# Nanobody design against a Pseudonocardia biotin/lipoyl-containing protein

Target, a biotin/lipoyl-containing protein from Pseudonocardia, or possibly one domain of it: MAETPIRMPKLSMTMEEGEFADWLVAPGDTVTKGTPLAVVLTDKVEMEIESEVTGTVTRLTAAEGDVVPVGGPLGYVDATDEDGLGDLDDLLS

Starting nanobody, numbered sequentially along the chain: EVQLVESGGGLVQPGGSLRLSCAASGRTSGILELGWFRQAPGKGRELVASILSATGKKYYPDSVEGRFTISRDNAKRMVYLQMNSLRAEDTAVYYCAALTLDPGGTSYYYWGQGTQVTVSS

Modelled complex:
């Protein structure tokens, strides 16, 4: 199982932490690179976090109102090669 | 994919003024914030001014507030730092920086080459 963390991005040059506002996905959802996953806030901006990977959402660890440092995990995605480009074992099968 | 080029550094006496310029080129539409950092010998880079792209809100640390002013000209894709009442401790290499956000949610800094500012009596 290759879980990839969803991390709080740096949204301003002074940002050290952000406030988690809402999830746009649920555990079990399939996502691709660019899929909106969550909404986060700073004192300057509200912004959607998008998936960096293709895979299945496994765990949502942040909740509304949580304050999370930049780089801190918000949740997890089980990253997979969904478009038929699996590992070599799949190709040899 | 963002290029930044600083200019305007030099030697100046204490109490003097200097204006730095930064020309931005490339894919500038993804920039969240523009800013100026400085780095004195043996020290880390320190943010000295920034401006949010969306709102124009500005930030200055206490060490330069009231003396430094960031501004921009969107039509010319230029960012400026006006430095007044300069002190010896302002001596540093000054870098223009852009904070960007990729569609995949990863933040990146882009940096210019730096321009030297020396304040000496």
């Amino acid at each position: 199982m290759a879980e990839t963390p969803i991390r709080m991005p740096k949204l301003s040059m002074t940002m050290e932490e952000g406030e988690f506002a809402d999830w746009l996905v649920a555990p079990g959802d399939t996502v691709t690179k660019g899929t909106p996953l969550a909404v986060v806030l700073t004192d300057k901006v509200e912004m959607e976090i998008e998936s960096e990977v293709t895979g299945t959402v496994t765990r949502l660890t942040a909740a509304e109102g949580d304050v999370v440092p930049v780089g801190g995990p918000l949740g997890y995605v089980d990253a997979t090669d969904e478009d038929g480009l699996g590992d070599l074992d799949d190709l040899l099968s | 994919e963002v290029q930044l080029v600083e200019s305007g550094g030099g030697l100046v006496q204490p109490g003097g003024s200097l204006r730095l310029s930064c020309a931005a080129s490339g894919r500038t539409s993804g920039i969240l914030e523009l800013g100026w950092f400085r780095q004195a010998p043996g020290k880390g880079r320190e943010l000295v001014a920034s401006i949010l792209s969306a709102t124009g809100k500005k930030y200055y640390p206490d060490s330069v507030e009231g003396r430094f002013t960031i501004s921009r000209d969107n039509a010319k894709r230029m960012v400026y730092l006006q430095m007044n009442s300069l002190r010896a401790e302002d001596t540093a290499v000054y870098y223009c920086a852009a904070l960007t956000l990729d569609p995949g949610g990863t933040s990146y800094y882009y940096w210019g080459q730096g321009t030297q500012v020396t304040v000496s009596s």

All structures and binding effects here come from computation, not measurement.

Design 1. The predicted outcome of Leu52Phe is no real change in binding. In the binder's CDR2, Leu52 rests against target Lys44, and the larger ring also reaches target Ser12 and Val45. The wider contact brings no clear benefit here, so the starting design remains the template.

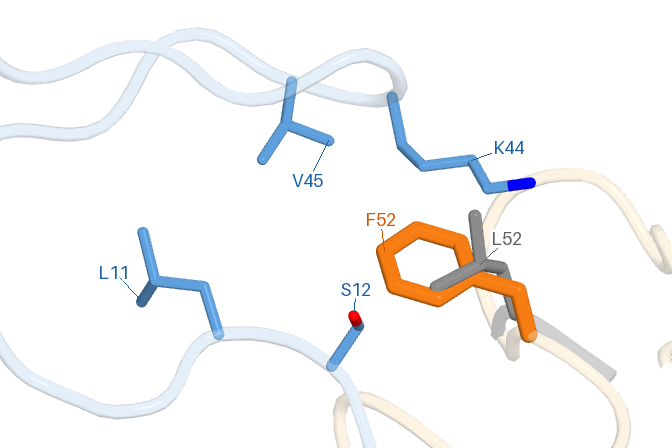
Leu52Phe with target Leu11, Ser12, Lys44 and Val45, showing the old side chain in gray, the new one in orange and target residues in blue. In every panel, a dashed line is a polar contact in that particular model; the text follows the consensus of the predictions, so the two can differ.

Design 2. For Glu33Thr/Tyr59Leu/Leu99Ile/Ser107Asp, the computed verdict is a greatly impaired binder, with no reliable placement on the target. In the template, all four positions engage one target loop. Glu33 in CDR1 touches Ser12 and Met13 and hydrogen-bonds to the Met13 backbone, while Tyr59 in CDR2 meets Thr14. In CDR3, Leu99 lies against Lys10, Ser12 and Met13, and Ser107 hydrogen-bonds to the Lys10 backbone. No single mutation can be blamed.

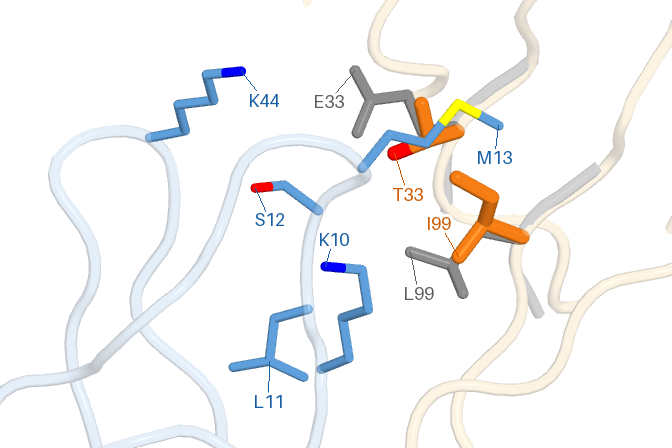
Glu33Thr and Leu99Ile, laid onto the template's pose, with target Lys10, Leu11, Ser12, Met13 and Lys44.

Design 3. Against the template, Gly105Ser likely wins on binding. This CDR3 glycine only grazes target Pro9 and Glu52, whereas serine packs against target Ile49 and hydrogen-bonds to the backbone of target Glu50. A small polar side chain seems well suited to securing the loop against this strand. Ser105 is carried forward.

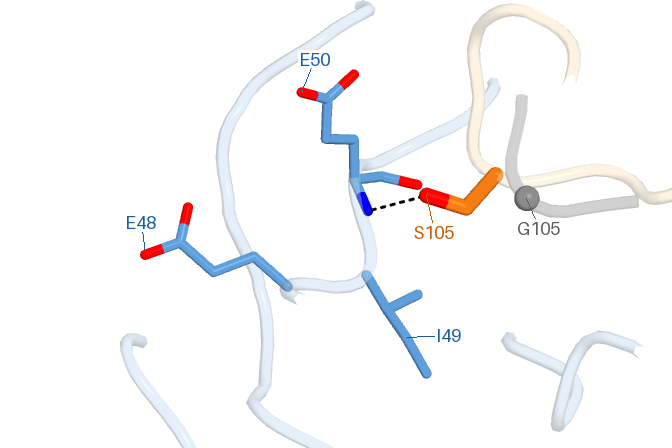
Gly105Ser with target Glu48, Ile49 and Glu50.

Design 4. The outcome of Leu52Phe, now alongside Ser105, is a predicted gain in binding. The ring again extends the contact from target Lys44 to Ser12 and Val45, and this time binder Glu33 also forms a salt bridge with Lys44. That charge pair may explain the difference from design 1, suggesting that the ring's value depends on the rest of the interface. Phe52 joins the template.

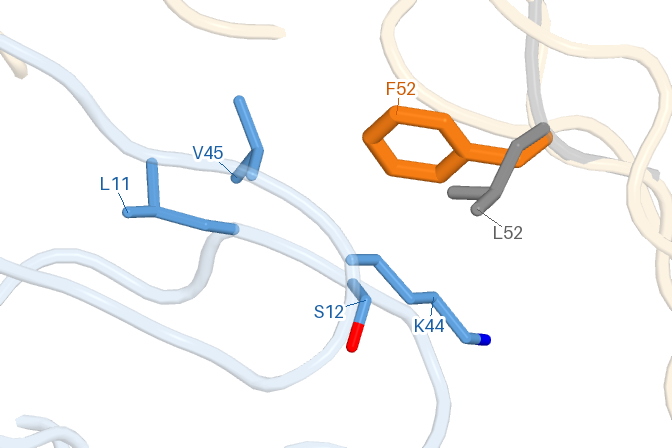
Leu52Phe with target Leu11, Ser12, Lys44 and Val45.

Design 5. The Leu32Phe/Ala98Lys/Ser105Ile/Ser107Ala variant is modelled as a severely impaired binder, and no dependable complex emerges. It removes the hydroxyls of both CDR3 serines, which hydrogen-bond to the target backbone at Glu50 and Lys10. It also enlarges CDR1's Leu32, which touches target Leu11, and puts a charge at binder position 98, close to target Met13. Any of these could contribute.

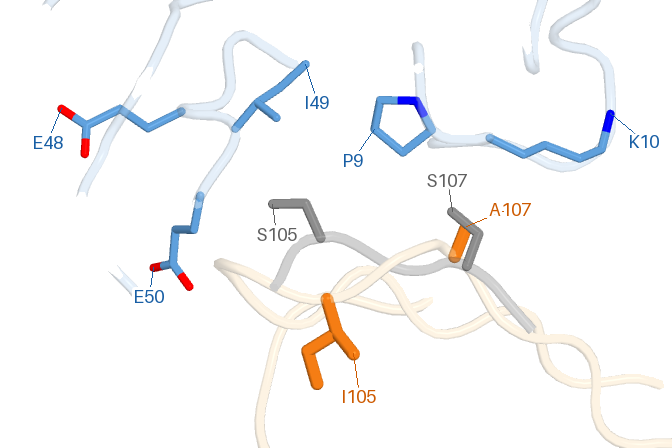
Ser105Ile and Ser107Ala, laid onto the template's pose, with target Pro9, Lys10, Glu48, Ile49 and Glu50.

Design 6. Compared with the template, Leu32Thr likely loses on binding by a wide margin. Leucine packs against target Leu11, but the shorter, more polar threonine keeps no consistent contact. Binder Leu101 also loses its packing on Leu11, and binder Glu33 loses its salt bridge with target Lys44. The hydrophobic leucine pairing therefore appears to support neighbouring interactions too.

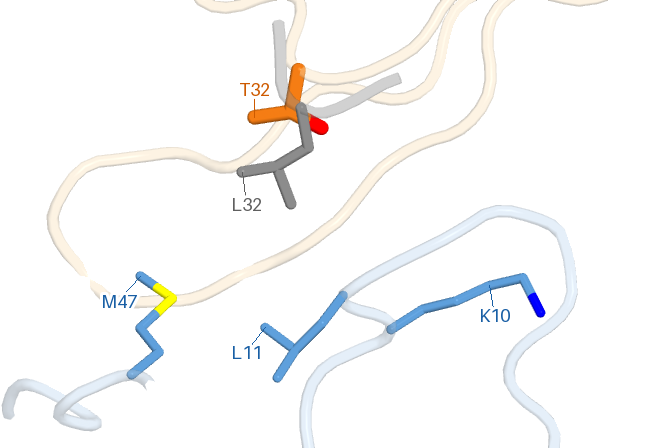
Leu32Thr with target Lys10, Leu11 and Met47.

Design 7. The computed outcome of Tyr109Arg is a large loss of binding, with no trustworthy pose. The template's CDR3 tyrosine lies against target Lys10 and Met13. An aromatic ring suits the hydrocarbon portions of both, whereas arginine probably covers the methionine poorly and brings positive charge near the lysine.

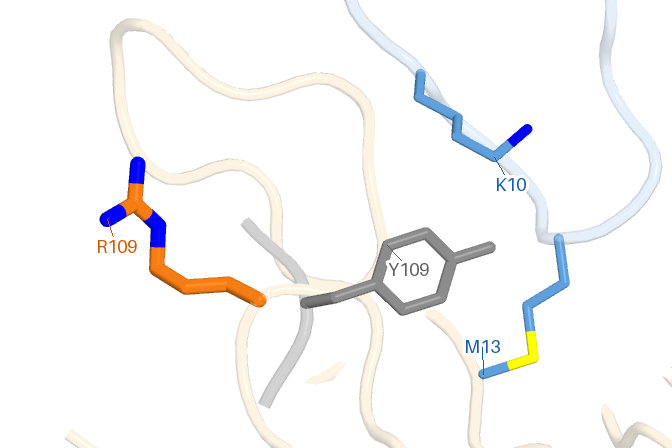
Tyr109Arg, laid onto the template's pose, with target Lys10 and Met13.

Design 8. For Phe52Asp/Ser105Lys/Ser107Thr/Tyr109Ser, the predicted verdict is a much poorer binder that cannot be placed with confidence. It gives up the ring against target Ser12, Lys44 and Val45 and the ring against target Lys10 and Met13, and alters both hydrogen-bonding serines. The lost aromatic packing is a plausible cause, but the effects cannot be separated.

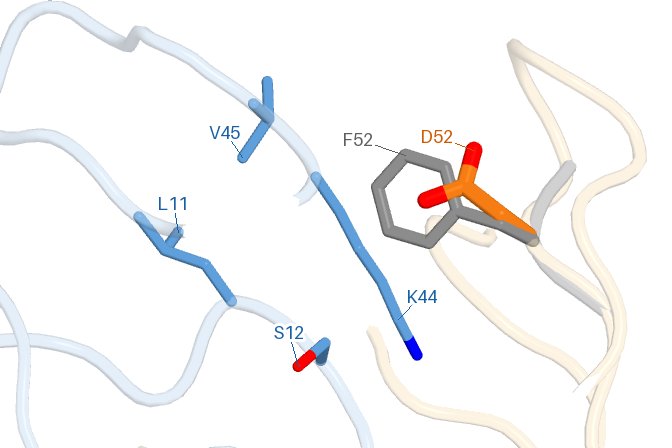
Phe52Asp, laid onto the template's pose, with target Leu11, Ser12, Lys44 and Val45.

Design 9. Against the template, Thr106Ile is expected to bind better. The CDR3 threonine hydrogen-bonds to target Glu52, and isoleucine packs against that residue instead. Glutamate has a hydrocarbon stem, and covering it may be worth more than a hydrogen bond for which water can compete. Ile106 is kept.

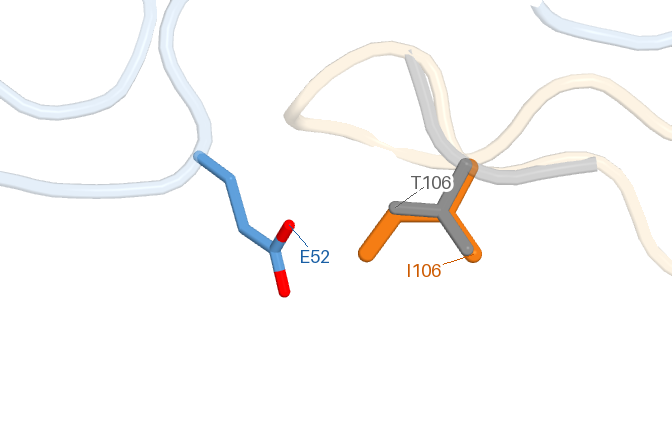
Thr106Ile with target Glu52.

Design 10. The outcome of Leu99Phe is a predicted loss of binding. The ring keeps leucine's contacts with target Lys10, Ser12 and Met13 and adds Leu11. Binder Lys57 gains a hydrogen bond to the target Asp43 backbone, and binder Ser105 reaches target Pro9. However, binder Leu32 comes away from Leu11, and binder Ser107 loses both its packing and its hydrogen bond at Lys10. The extra bulk seems to displace more valuable contacts than it creates, so Leu99 stays.

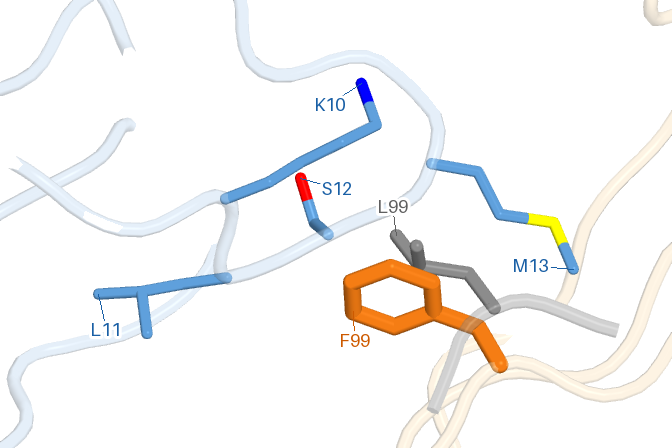
Leu99Phe with target Lys10, Leu11, Ser12 and Met13.

Design 11. The verdict on Glu33Phe/Ser50Ile/Ser105Val/Tyr109Asp is a heavily impaired binder in the model, with no settled pose. Phenylalanine cannot reproduce the glutamate's side-chain bonding to the target Met13 backbone and Lys44, and valine lacks the hydroxyl of Ser105. Around target Met13, the binder also loses the Tyr109 ring and gains bulk at CDR2 position 50, where serine makes only slight contact. The individual costs are unresolved.

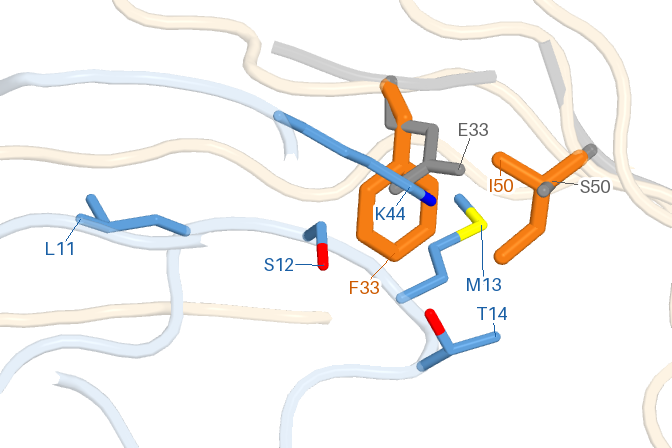
Glu33Phe and Ser50Ile, laid onto the template's pose, with target Leu11, Ser12, Met13, Thr14 and Lys44.

Design 12. Against the template, Ala54Leu/Leu101Ile/Asp102Gly/Tyr108Thr likely wins on binding. Binder Leu101 packs against target Leu11 and Met47, while isoleucine only brushes these and Pro9. Position 54 in CDR2 and positions 102 and 108 in CDR3 make no consistent target contact before or after, so the contacts do not explain the gain. A change in CDR3 shape is possible, as is a benefit from removing negative charge near an acidic target. All four are carried forward, with none singled out for credit.

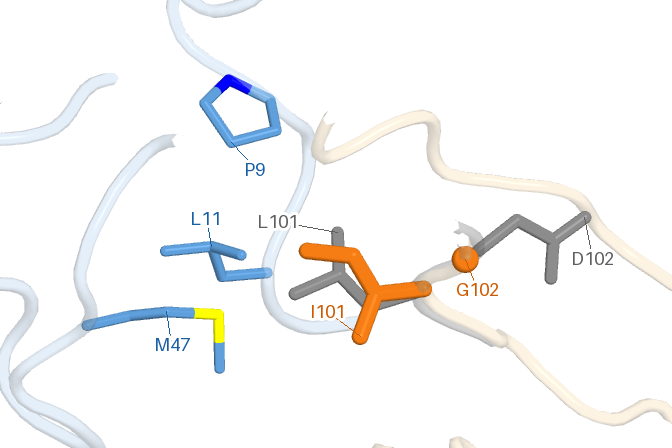
Leu101Ile and Asp102Gly with target Pro9, Leu11 and Met47.

Design 13. The modelled outcome of Glu33Tyr/Phe52Ile/Ala97Leu/Ser107Gln is a steep loss of binding, without a credible pose. Both binder partners of target Lys44, the acid and the ring, are replaced. Larger side chains also arrive at binder position 97, near target Met13, and at 107, beside the target Lys10 backbone. Crowding and lost bonding are both possible causes.

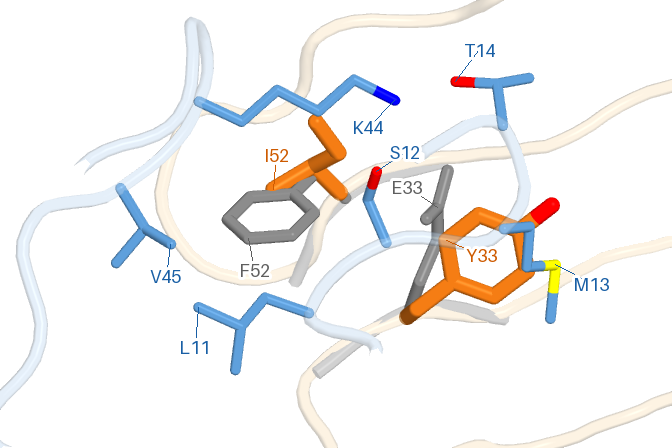
Glu33Tyr and Phe52Ile, laid onto the template's pose, with target Leu11, Ser12, Met13, Thr14, Lys44 and Val45.

Design 14. The Phe52Asn variant is predicted to be an impaired binder. Where the ring spans target Ser12, Lys44 and Val45, asparagine only just reaches Lys44. Binder Ser50 now packs against target Met13 and binder Leu99 against target Leu11, but these apparently do not compensate. The patch seems to prefer a broad nonpolar surface to a short amide, and Phe52 stays.

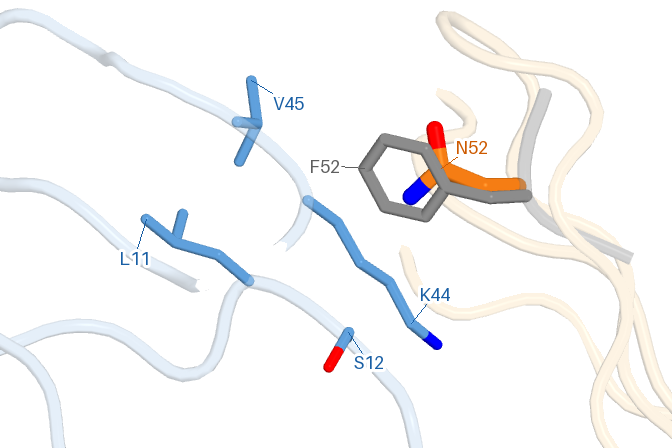
Phe52Asn with target Leu11, Ser12, Lys44 and Val45.

Design 15. Relative to the template, Tyr109Asp is expected to bind far less well. Aspartate forms a salt bridge with target Lys10 but gives up the ring's packing on Lys10 and Met13. In the binder framework, Leu47 moves from target Met13 to Thr14, which Phe37 also reaches. Binder Leu32 picks up target Met47, while the Tyr59 contact with target Thr14 and the Glu33 salt bridge with target Lys44 disappear. With arginine also faring badly, position 109 appears to need the ring's packing more than either charge.

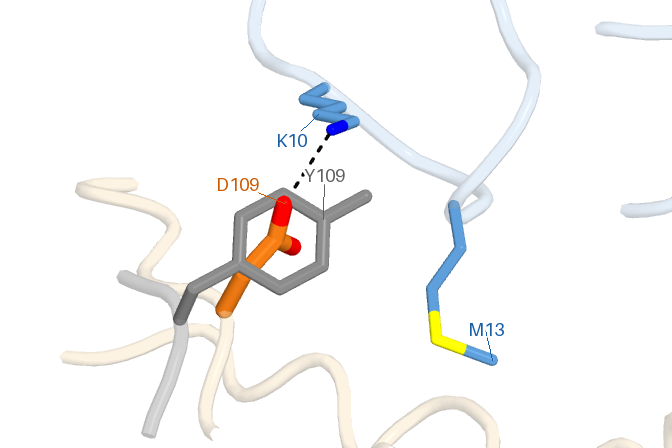
Tyr109Asp with target Lys10 and Met13.

Design 16. The outcome of Leu32Ala/Phe52Met/Gly104Arg/Tyr109Ser is a large predicted loss of binding. Ala32 no longer holds target Leu11, Met52 retains only target Lys44, and Ser109 merely skims target Lys10. In CDR3, Arg104 keeps glycine's backbone hydrogen bond to target Glu50 and adds packing on target Lys33, Ser51 and Glu52, but sits near the like charge of Lys33. Binder Leu47 again slips from target Met13 to Thr14, and binder Leu99 leaves target Lys10. The lost packing echoes designs 6, 14 and 15, so the arginine's own effect remains unknown.

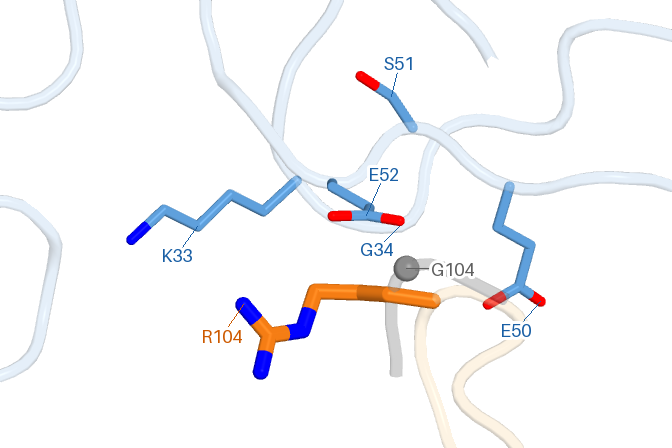
Gly104Arg with target Lys33, Gly34, Glu50, Ser51 and Glu52.

The best overall is design 12, which carries Leu52Phe/Ala54Leu/Leu101Ile/Asp102Gly/Gly105Ser/Thr106Ile/Tyr108Thr. Its interface is modelled with confidence, and it is predicted to bind far better than the starting nanobody.

Final sequence: EVQLVESGGGLVQPGGSLRLSCAASGRTSGILELGWFRQAPGKGRELVASIFSLTGKKYYPDSVEGRFTISRDNAKRMVYLQMNSLRAEDTAVYYCAALTIGPGSISTYYWGQGTQVTVSS

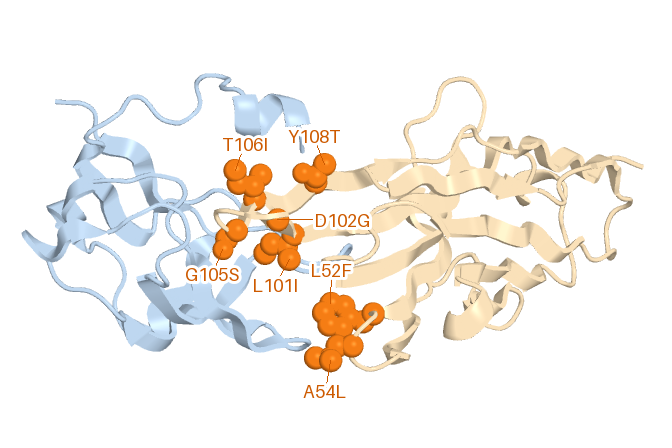
The whole final complex, with the target in pale blue, the binder in pale orange and side chains that differ from the start as orange spheres.

The predictions favor a binder that wraps the target loop from Lys10 to Thr14 in mostly nonpolar side chains. Binder Phe37, Leu47, Leu99 and Tyr109 surround target Met13, Leu32 meets target Leu11, and Tyr59 meets target Thr14. The clearest preferences are for leucine at binder positions 32 and 99 and an aromatic ring at 109. Once Ser105 is present, a ring is also favored at binder position 52, across target Ser12, Lys44 and Val45.

Polar groups are favored where they meet the target backbone. Binder Ser105 bonds to Glu50, as does the Gly104 backbone, and neighbouring Ile106 supplies nonpolar packing against target Glu52. Binder Glu33 bonds to the Met13 backbone and pairs with Lys44, and Ser107 bonds to the Lys10 backbone. Both look worth keeping, although neither is mutated alone.

The predictions argue against short polar residues at binder positions 32 and 52, extra bulk at 99, and either charge at 109, even one that forms a salt bridge with the target.